The target is a PemK/MazF family toxin from a type II toxin-antitoxin system of Actinomycetes, possibly one domain of the protein: MKDDYHPGDIVLVDLEPSVSGQQGGKRPALVLSASSFNNWPIGLVVIVPITSRDTGFAHHVRVGHDGGLDRPSWAMPEYMRSVTQRRIARLIAQADEATLLSVRVWVDRILGR

The starting design is a 63-residue minibinder: MSKIEQLQKIMAESLNKFITVLAWAYKEFSKGNMSEEEYEKIKRAASKSYKKKFKEVTEILNQ

The two are predicted to dock like this:
Amino acid sequence: MKDDYHPGDIVLVDLEPSVSGQQGGKRPALVLSASSFNNWPIGLVVIVPITSRDTGFAHHVRVGHDGGLDRPSWAMPEYMRSVTQRRIARLIAQADEATLLSVRVWVDRILGR
Amino acid sequence: MSKIEQLQKIMAESLNKFITVLAWAYKEFSKGNMSEEEYEKIKRAASKSYKKKFKEVTEILNQ
Repeated sequence: MKDDYHPGDIVLVDLEPSVSGQQGGKRPALVLSASSFNNWPIGLVVIVPITSRDTGFAHHVRVGHDGGLDRPSWAMPEYMRSVTQRRIARLIAQADEATLLSVRVWVDRILGR
Repeated sequence: MSKIEQLQKIMAESLNKFITVLAWAYKEFSKGNMSEEEYEKIKRAASKSYKKKFKEVTEILNQ
């Protein structure tokens, strides 16, 4: 199993099937947590889910195909959460630095930092 | 369930609760539904609770 995740990694994650309004299945997400947290033996990672829906919200951060996705996509910082690394199916790509920094700005704002 | 799996569950719950409380508090403060004093108090309490759980989990891992 992969045990070396880094902030900015874009991964395919099995989010809980009980999320209503969508079929269960794997969705892209941006790894936000630091490498030291990701390597902690409890096996968690903090992710920001990615959507292909253009909502127009200022806090939804464009990821696009430069993040290895086949269509325009946006990270949704308000839905960040921890998940077990066992739910990660594979590494898709790495977001560019500007994308990661933009997501961090919104996350910091949400966490009151 | 193994010791690691139990600790994983505990830590994930604590972290998700911390994130949820802070996101909710930020939203309420930004809307003007919460005073600055109330907002700071919630942030401190949530941080204290998370840090306590993080310390507890870490201590068990080192046993």

The target site combines helical residues (F37, W106, R109 to L111), strand residues (L44, V46, R81 to T84) and loops (W40 to G43, E78, M80, G112, R113). All structures and shifts in binding here are computed, and none has been checked by measurement. Each trial changes the best design so far, called the parent.

Trial 1. The starting design has no reliable placement on the target, so F18, in its first helix, has no assignable contacts. What does F18Y do?

Prediction: The variant is expected to be a far stronger binder and becomes the parent. Y18 adds a hydroxyl but holds no consistent contact with the target in this model, so the contacts leave the gain unexplained.

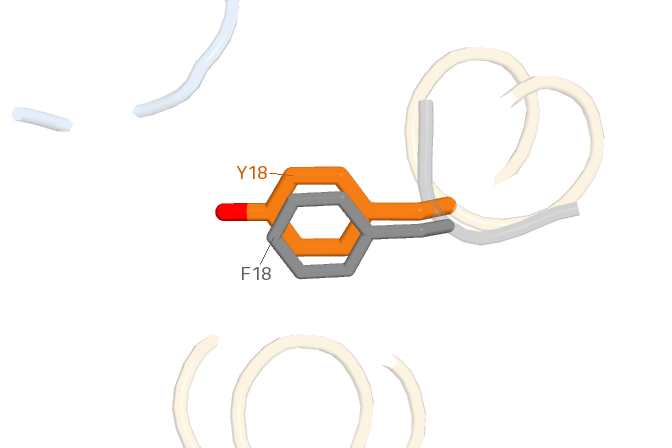
F18Y, with the old side chain gray and the new one orange; target residues, blue in close-ups, are too distant to appear here. In every panel, a dashed line is a polar contact in that particular model; the discussion ignores those that don't recur across predictions.

Trial 2. Binder Y26, also in the first helix, rests against target R109 and I110. What happens when Y26F removes its hydroxyl?

Prediction: Binding is predicted to be far weaker, and Y26 stays. The variant has no dependable pose. Since the ring is retained, the hydroxyl seems to matter, although no hydrogen bond to the target is seen for it.

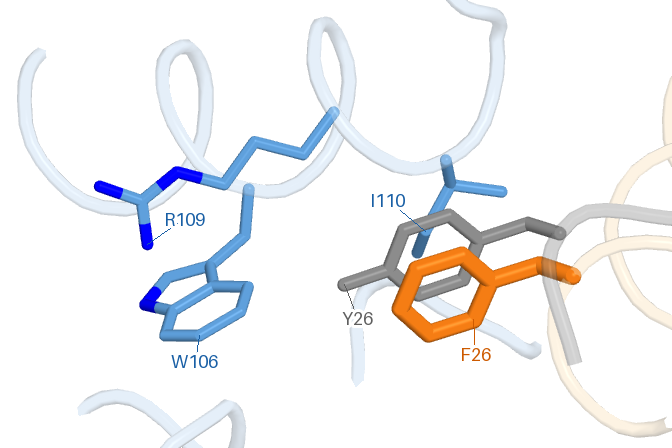
Y26F beside target W106, R109 and I110.

Trial 3. Binder L22 lies against target L111, and F54, in the binder's second helix, against target W40. How does the swap L22F/F54L fare?

Prediction: It underperforms greatly in silico and is dropped. No reliable complex emerges. A ring may crowd position 22, or leucine may cover the tryptophan poorly, but the pair cannot separate these possibilities.

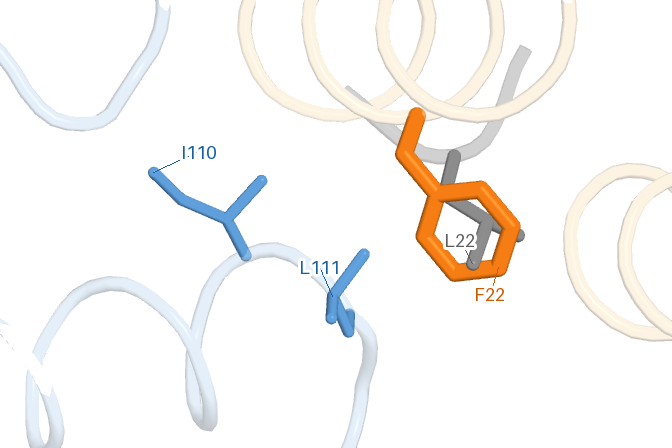
L22F beside target I110 and L111.

Trial 4. Binder I19, in the first helix, contacts target M80. What follows from I19F?

Prediction: This design is predicted to bind much more tightly and is the new parent. F19 reaches target V46 and R81 as well as M80, suggesting that the larger ring fills space that isoleucine leaves open. Elsewhere, binder Q8 gains a hydrogen bond to the backbone of target G43, while binder N16 gains contact with target R81 and loses a hydrogen bond to S82.

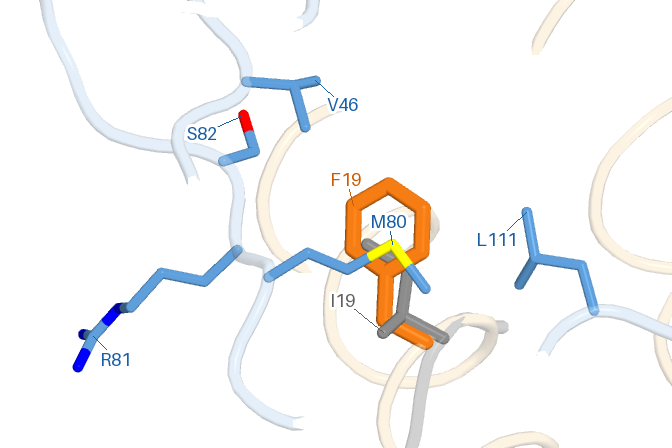
I19F among target V46, M80, R81, S82 and L111.

Trial 5. Earlier in that helix, binder Q8 contacts target I42 and L44 and hydrogen-bonds to T84 and the backbones of I42 and G43. Binder A12 touches target L44. What does Q8H/A12H bring?

Prediction: The pair outperforms the parent in silico, and both changes carry forward. H8 keeps only the hydrogen bond to target I42 and lies against L44 and T84. H12 retains target L44 and adds packing and a hydrogen bond with S82. Binder I4 and T58 pick up target P41 and W40 respectively, and binder M11 trades target W40 for F37. The new bond to S82 may help, though neither change is tested alone here.

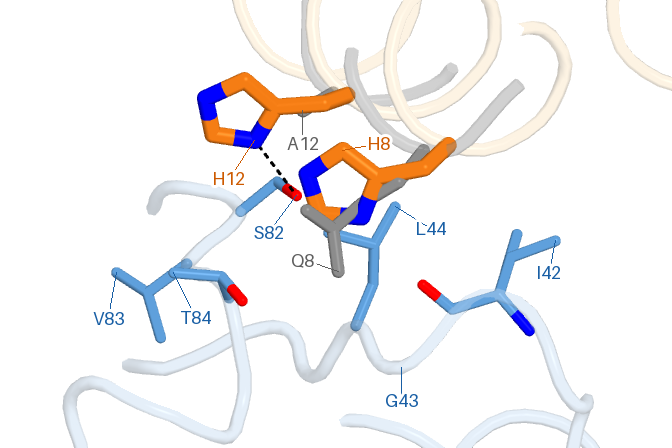
Q8H/A12H with target I42, G43, L44, S82, V83 and T84.

Trial 6. Binder H8 now meets target I42, L44 and T84, while binder R44, in the second helix, has no lasting target contact. Where does H8R/R44A lead?

Prediction: It performs about the same in silico, so the parent is kept. R8 preserves the histidine's contacts and adds packing against target I42, and A44 stays off the interface. Binder M11 moves from target F37 to W40, binder K43 gains target G112, and binder L61 loses target P41. These exchanges may roughly cancel.

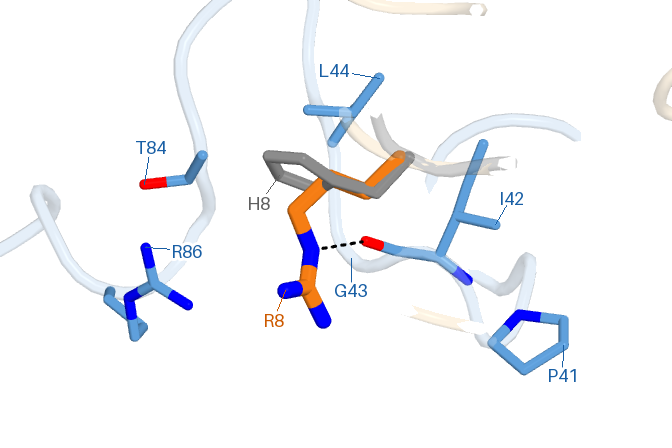
H8R near target P41 to L44, T84 and R86.

Trial 7. Binder L22 makes a leucine-to-leucine contact with target L111. What is the effect of L22S?

Prediction: A far weaker binder is expected, and L22 remains. The variant cannot be placed with confidence. Serine is probably too short and polar to cover L111. Together with the earlier pair containing L22F, this is consistent with a spot suited to a medium-sized hydrophobic side chain.

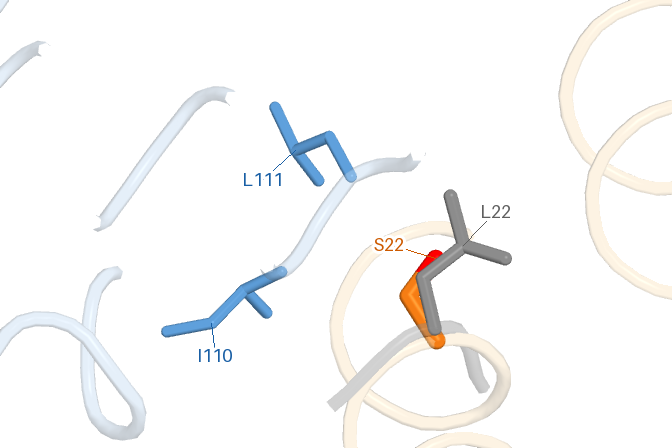
L22S laid onto the parent's pose, near target I110 and L111.

Trial 8. Binder H8 sits against target L44 and T84 and bonds to the I42 backbone, while binder K43, in the second helix, only grazes target G112. How does H8R/K43L compare?

Prediction: The variant is predicted to bind more weakly and is set aside. R8 keeps the backbone bond but loses target T84 and lies near target R86, another positive charge. L43 merely brushes target I110 to G112. Binder M11 again trades target F37 for W40, and binder N16 and Y26 lose target R81 and R109 respectively. Repulsion may contribute, but H8R also appears in a neutral pair, so the cause is uncertain.

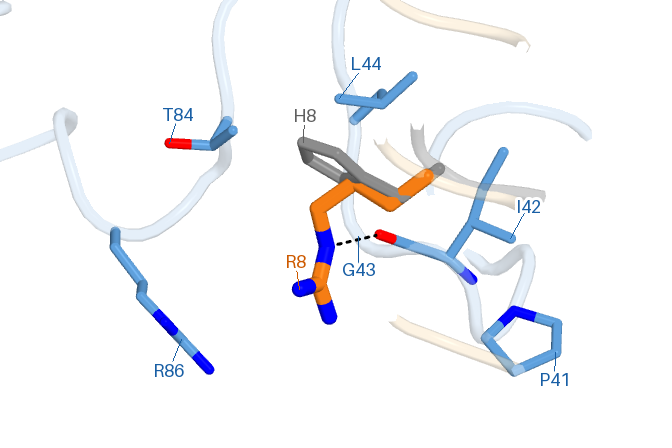
H8R with target P41 to L44, T84 and R86.

Trial 9. Binder L7, early in the first helix, skims target I42, and binder F19 contacts target V46, M80, R81 and L111. What comes of L7T/F19N?

Prediction: It underperforms by a wide margin in silico, and neither change is kept. There is no trustworthy pose. Putting a small amide on a largely hydrophobic patch is a plausible cause, though L7T may share the cost.

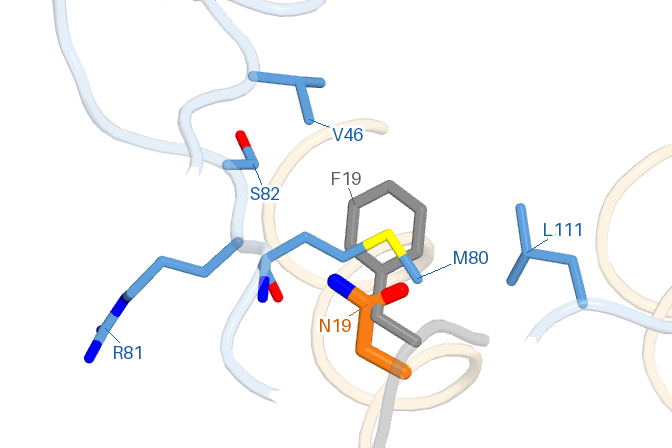
F19N laid onto the parent's pose, among target V46, M80, R81, S82 and L111.

Trial 10. Binder F19 spans that same patch around target M80. What if F19V alone gives it a smaller side chain that is still hydrophobic?

Prediction: The design is expected to be a much weaker binder, so F19 stays. No convincing complex is modelled. With isoleucine and valine both trailing phenylalanine, hydrophobicity alone seems insufficient, and the ring's reach and broad face probably matter.

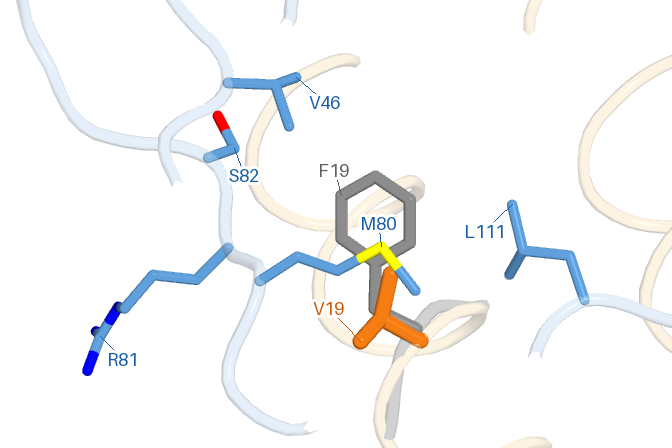
F19V laid onto the parent's pose, among target V46, M80, R81, S82 and L111.

Trial 11. Binder H12 touches target L44 and S82 and hydrogen-bonds to the serine. What does H12E do there?

Prediction: It is predicted to bind far more weakly, and H12 is retained. E12 still touches target L44 and has a backbone hydrogen bond with S82, but no longer packs against that serine. Binder N16 gains a hydrogen bond to target S82, and binder M11 loses target F37. The histidine ring may supply a fit that a flexible, charged glutamate cannot, even with hydrogen bonds nearby.

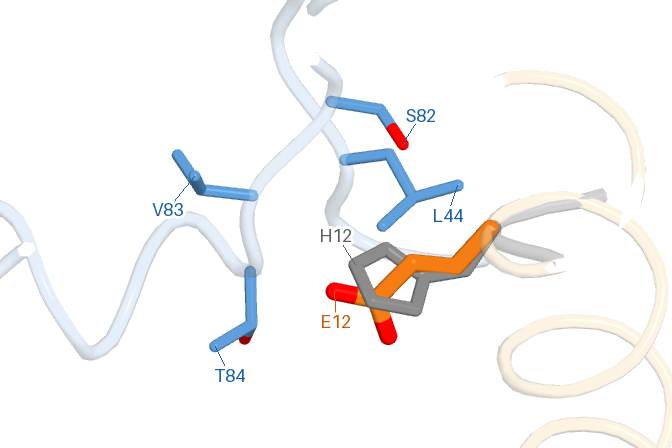
H12E beside target L44, S82, V83 and T84.

Trial 12. Binder F54 leans on target W40. How does a different ring, F54H, perform?

Prediction: The variant underperforms heavily in silico, and the parent stands. Its position on the target is unresolved. Histidine is smaller and more polar than phenylalanine, so it likely makes a poorer partner for the broad, nonpolar face of tryptophan.

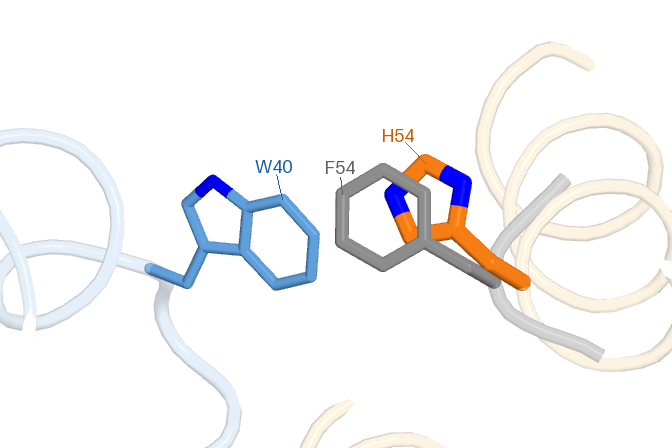
F54H laid onto the parent's pose, next to target W40.

Trial 13. Binder L7 has only a glancing contact with target I42. What happens with L7E?

Prediction: A weaker binder is expected, and the change is not kept. E7 still just brushes I42, while binder M11 loses target F37 and binder L61 loses target P41. Leucine may help position neighbouring binder side chains in a way that a charged residue does not.

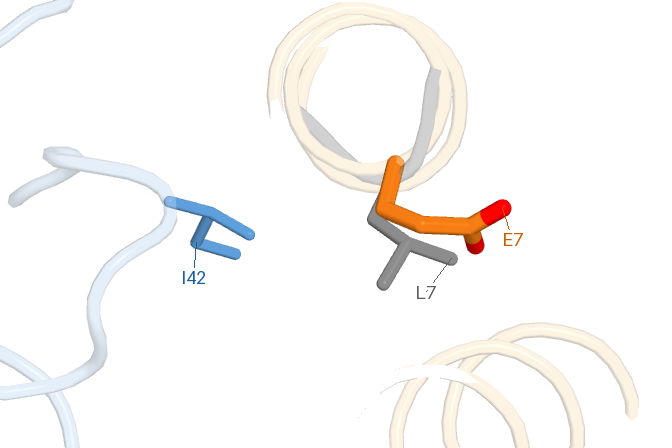
L7E next to target I42.

Trial 14. Binder N16, midway along the first helix, contacts target R81 and S82 and hydrogen-bonds to the S82 backbone. What does N16V produce?

Prediction: Much weaker binding is predicted, so N16 stays. The variant lacks a reliable pose. Valine's side chain cannot form the hydrogen bond, and its branching close to the backbone is less suited to many helical sites. Either could contribute.

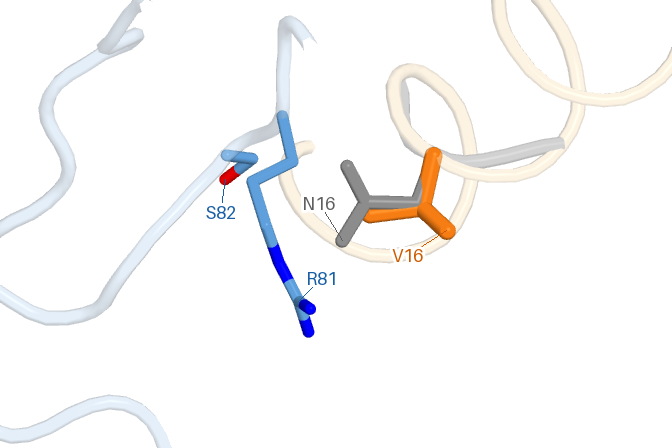
N16V laid onto the parent's pose, beside target R81 and S82.

Trial 15. In the current parent, binder Y18 does contact target L111, and binder A23 lightly touches target E78 and I110. What is the result of Y18W/A23N?

Prediction: This pair is expected to be a far weaker binder and is discarded. No pose is well supported. Both changes add bulk to the first helix and might crowd the interface, but their separate effects are unknown.

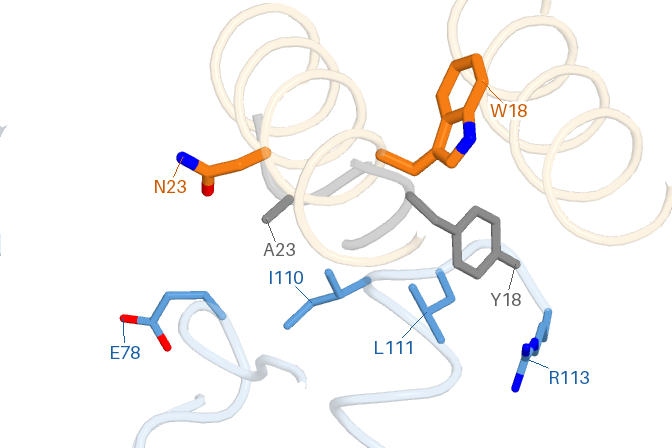
Y18W/A23N laid onto the parent's pose, with target E78, I110, L111 and R113.

Trial 16. Binder L7 grazes target I42, while binder L15 nestles against target F37 and S82. How does L7Y/L15K turn out?

Prediction: It underperforms severely in silico, and both leucines remain. The complex cannot be modelled with confidence. Burying a lysine charge against F37 would plausibly be costly, though the bulky tyrosine at position 7 could also be responsible.

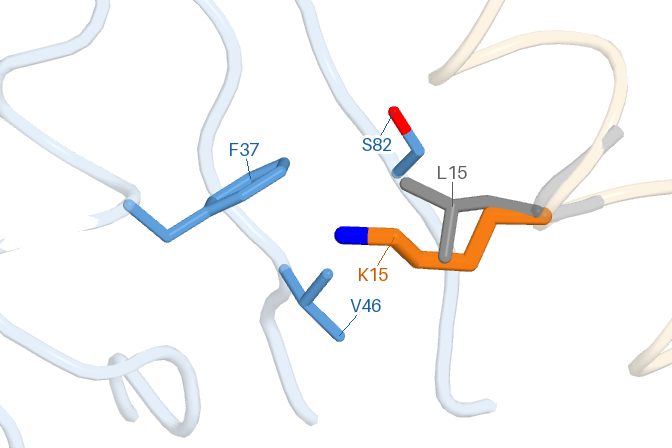
L15K laid onto the parent's pose, near target F37, V46 and S82.

Trial 17. Binder Y26 lies against target R109 and I110. What does the polar ring of Y26H do in its place?

Prediction: The design is predicted to bind much more weakly, and Y26 is kept. No dependable placement is found. Neither histidine nor phenylalanine substitutes for tyrosine, which suggests that the position needs its full length, with ring and hydroxyl together.

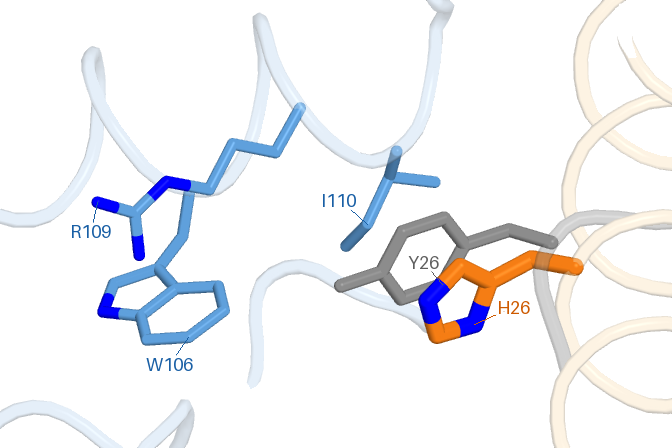
Y26H laid onto the parent's pose, beside target W106, R109 and I110.

Trial 18. Binder L7 sits just within reach of target I42. What follows from the larger hydrophobic side chain of L7F?

Prediction: The variant is expected to be a far weaker binder, so the parent is unchanged. It has no credible pose, and leucine's slight target contact does not explain so large a loss. A ring may disturb packing within the binder. Since glutamate also underperforms, both size and polarity appear to count.

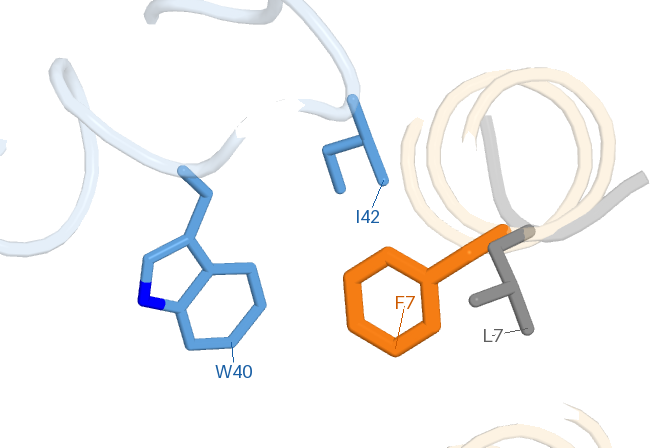
L7F laid onto the parent's pose, near target W40 and I42.

The best design overall carries Q8H/A12H/F18Y/I19F, has a confidently modelled interface and is predicted to bind far more tightly than the start: MSKIEQLHKIMHESLNKYFTVLAWAYKEFSKGNMSEEEYEKIKRAASKSYKKKFKEVTEILNQ

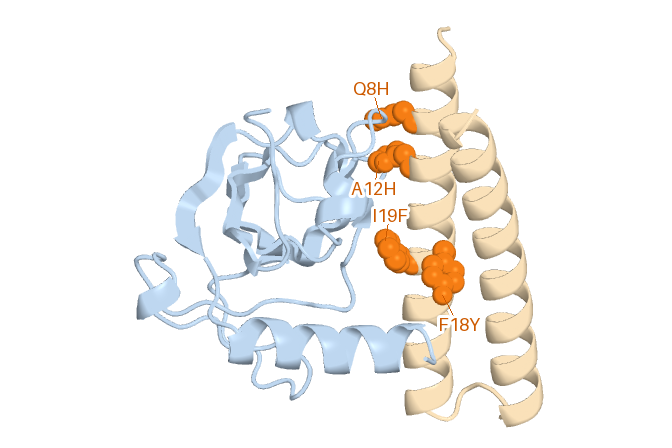
The whole final complex, with the target pale blue, the binder pale orange and the side chains that differ from the start as orange spheres.

The predictions favor a binder whose first helix presents both hydrophobic and hydrogen-bonding side chains. At its centre, F19 spreads an aromatic ring over target V46, M80, R81 and L111. On one side, binder M11 and L15 cover target F37. On the other, binder Y18 and L22 meet target L111, and a tyrosine at 26 reaches target R109 and I110. The favored polar residues pack as well as bond: binder H8 bonds to the target I42 backbone, and binder H12 and N16 to target S82. From the second helix, F54, T58 and L61 gather around target W40, with a nonpolar ring preferred at 54.

On the binder, the predictions argue against smaller side chains at 19, serine at 22, histidine at 54, glutamate at 12, valine at 16, and phenylalanine or histidine at 26. They also favor leucine over glutamate or phenylalanine at 7, even though that position hardly reaches the target.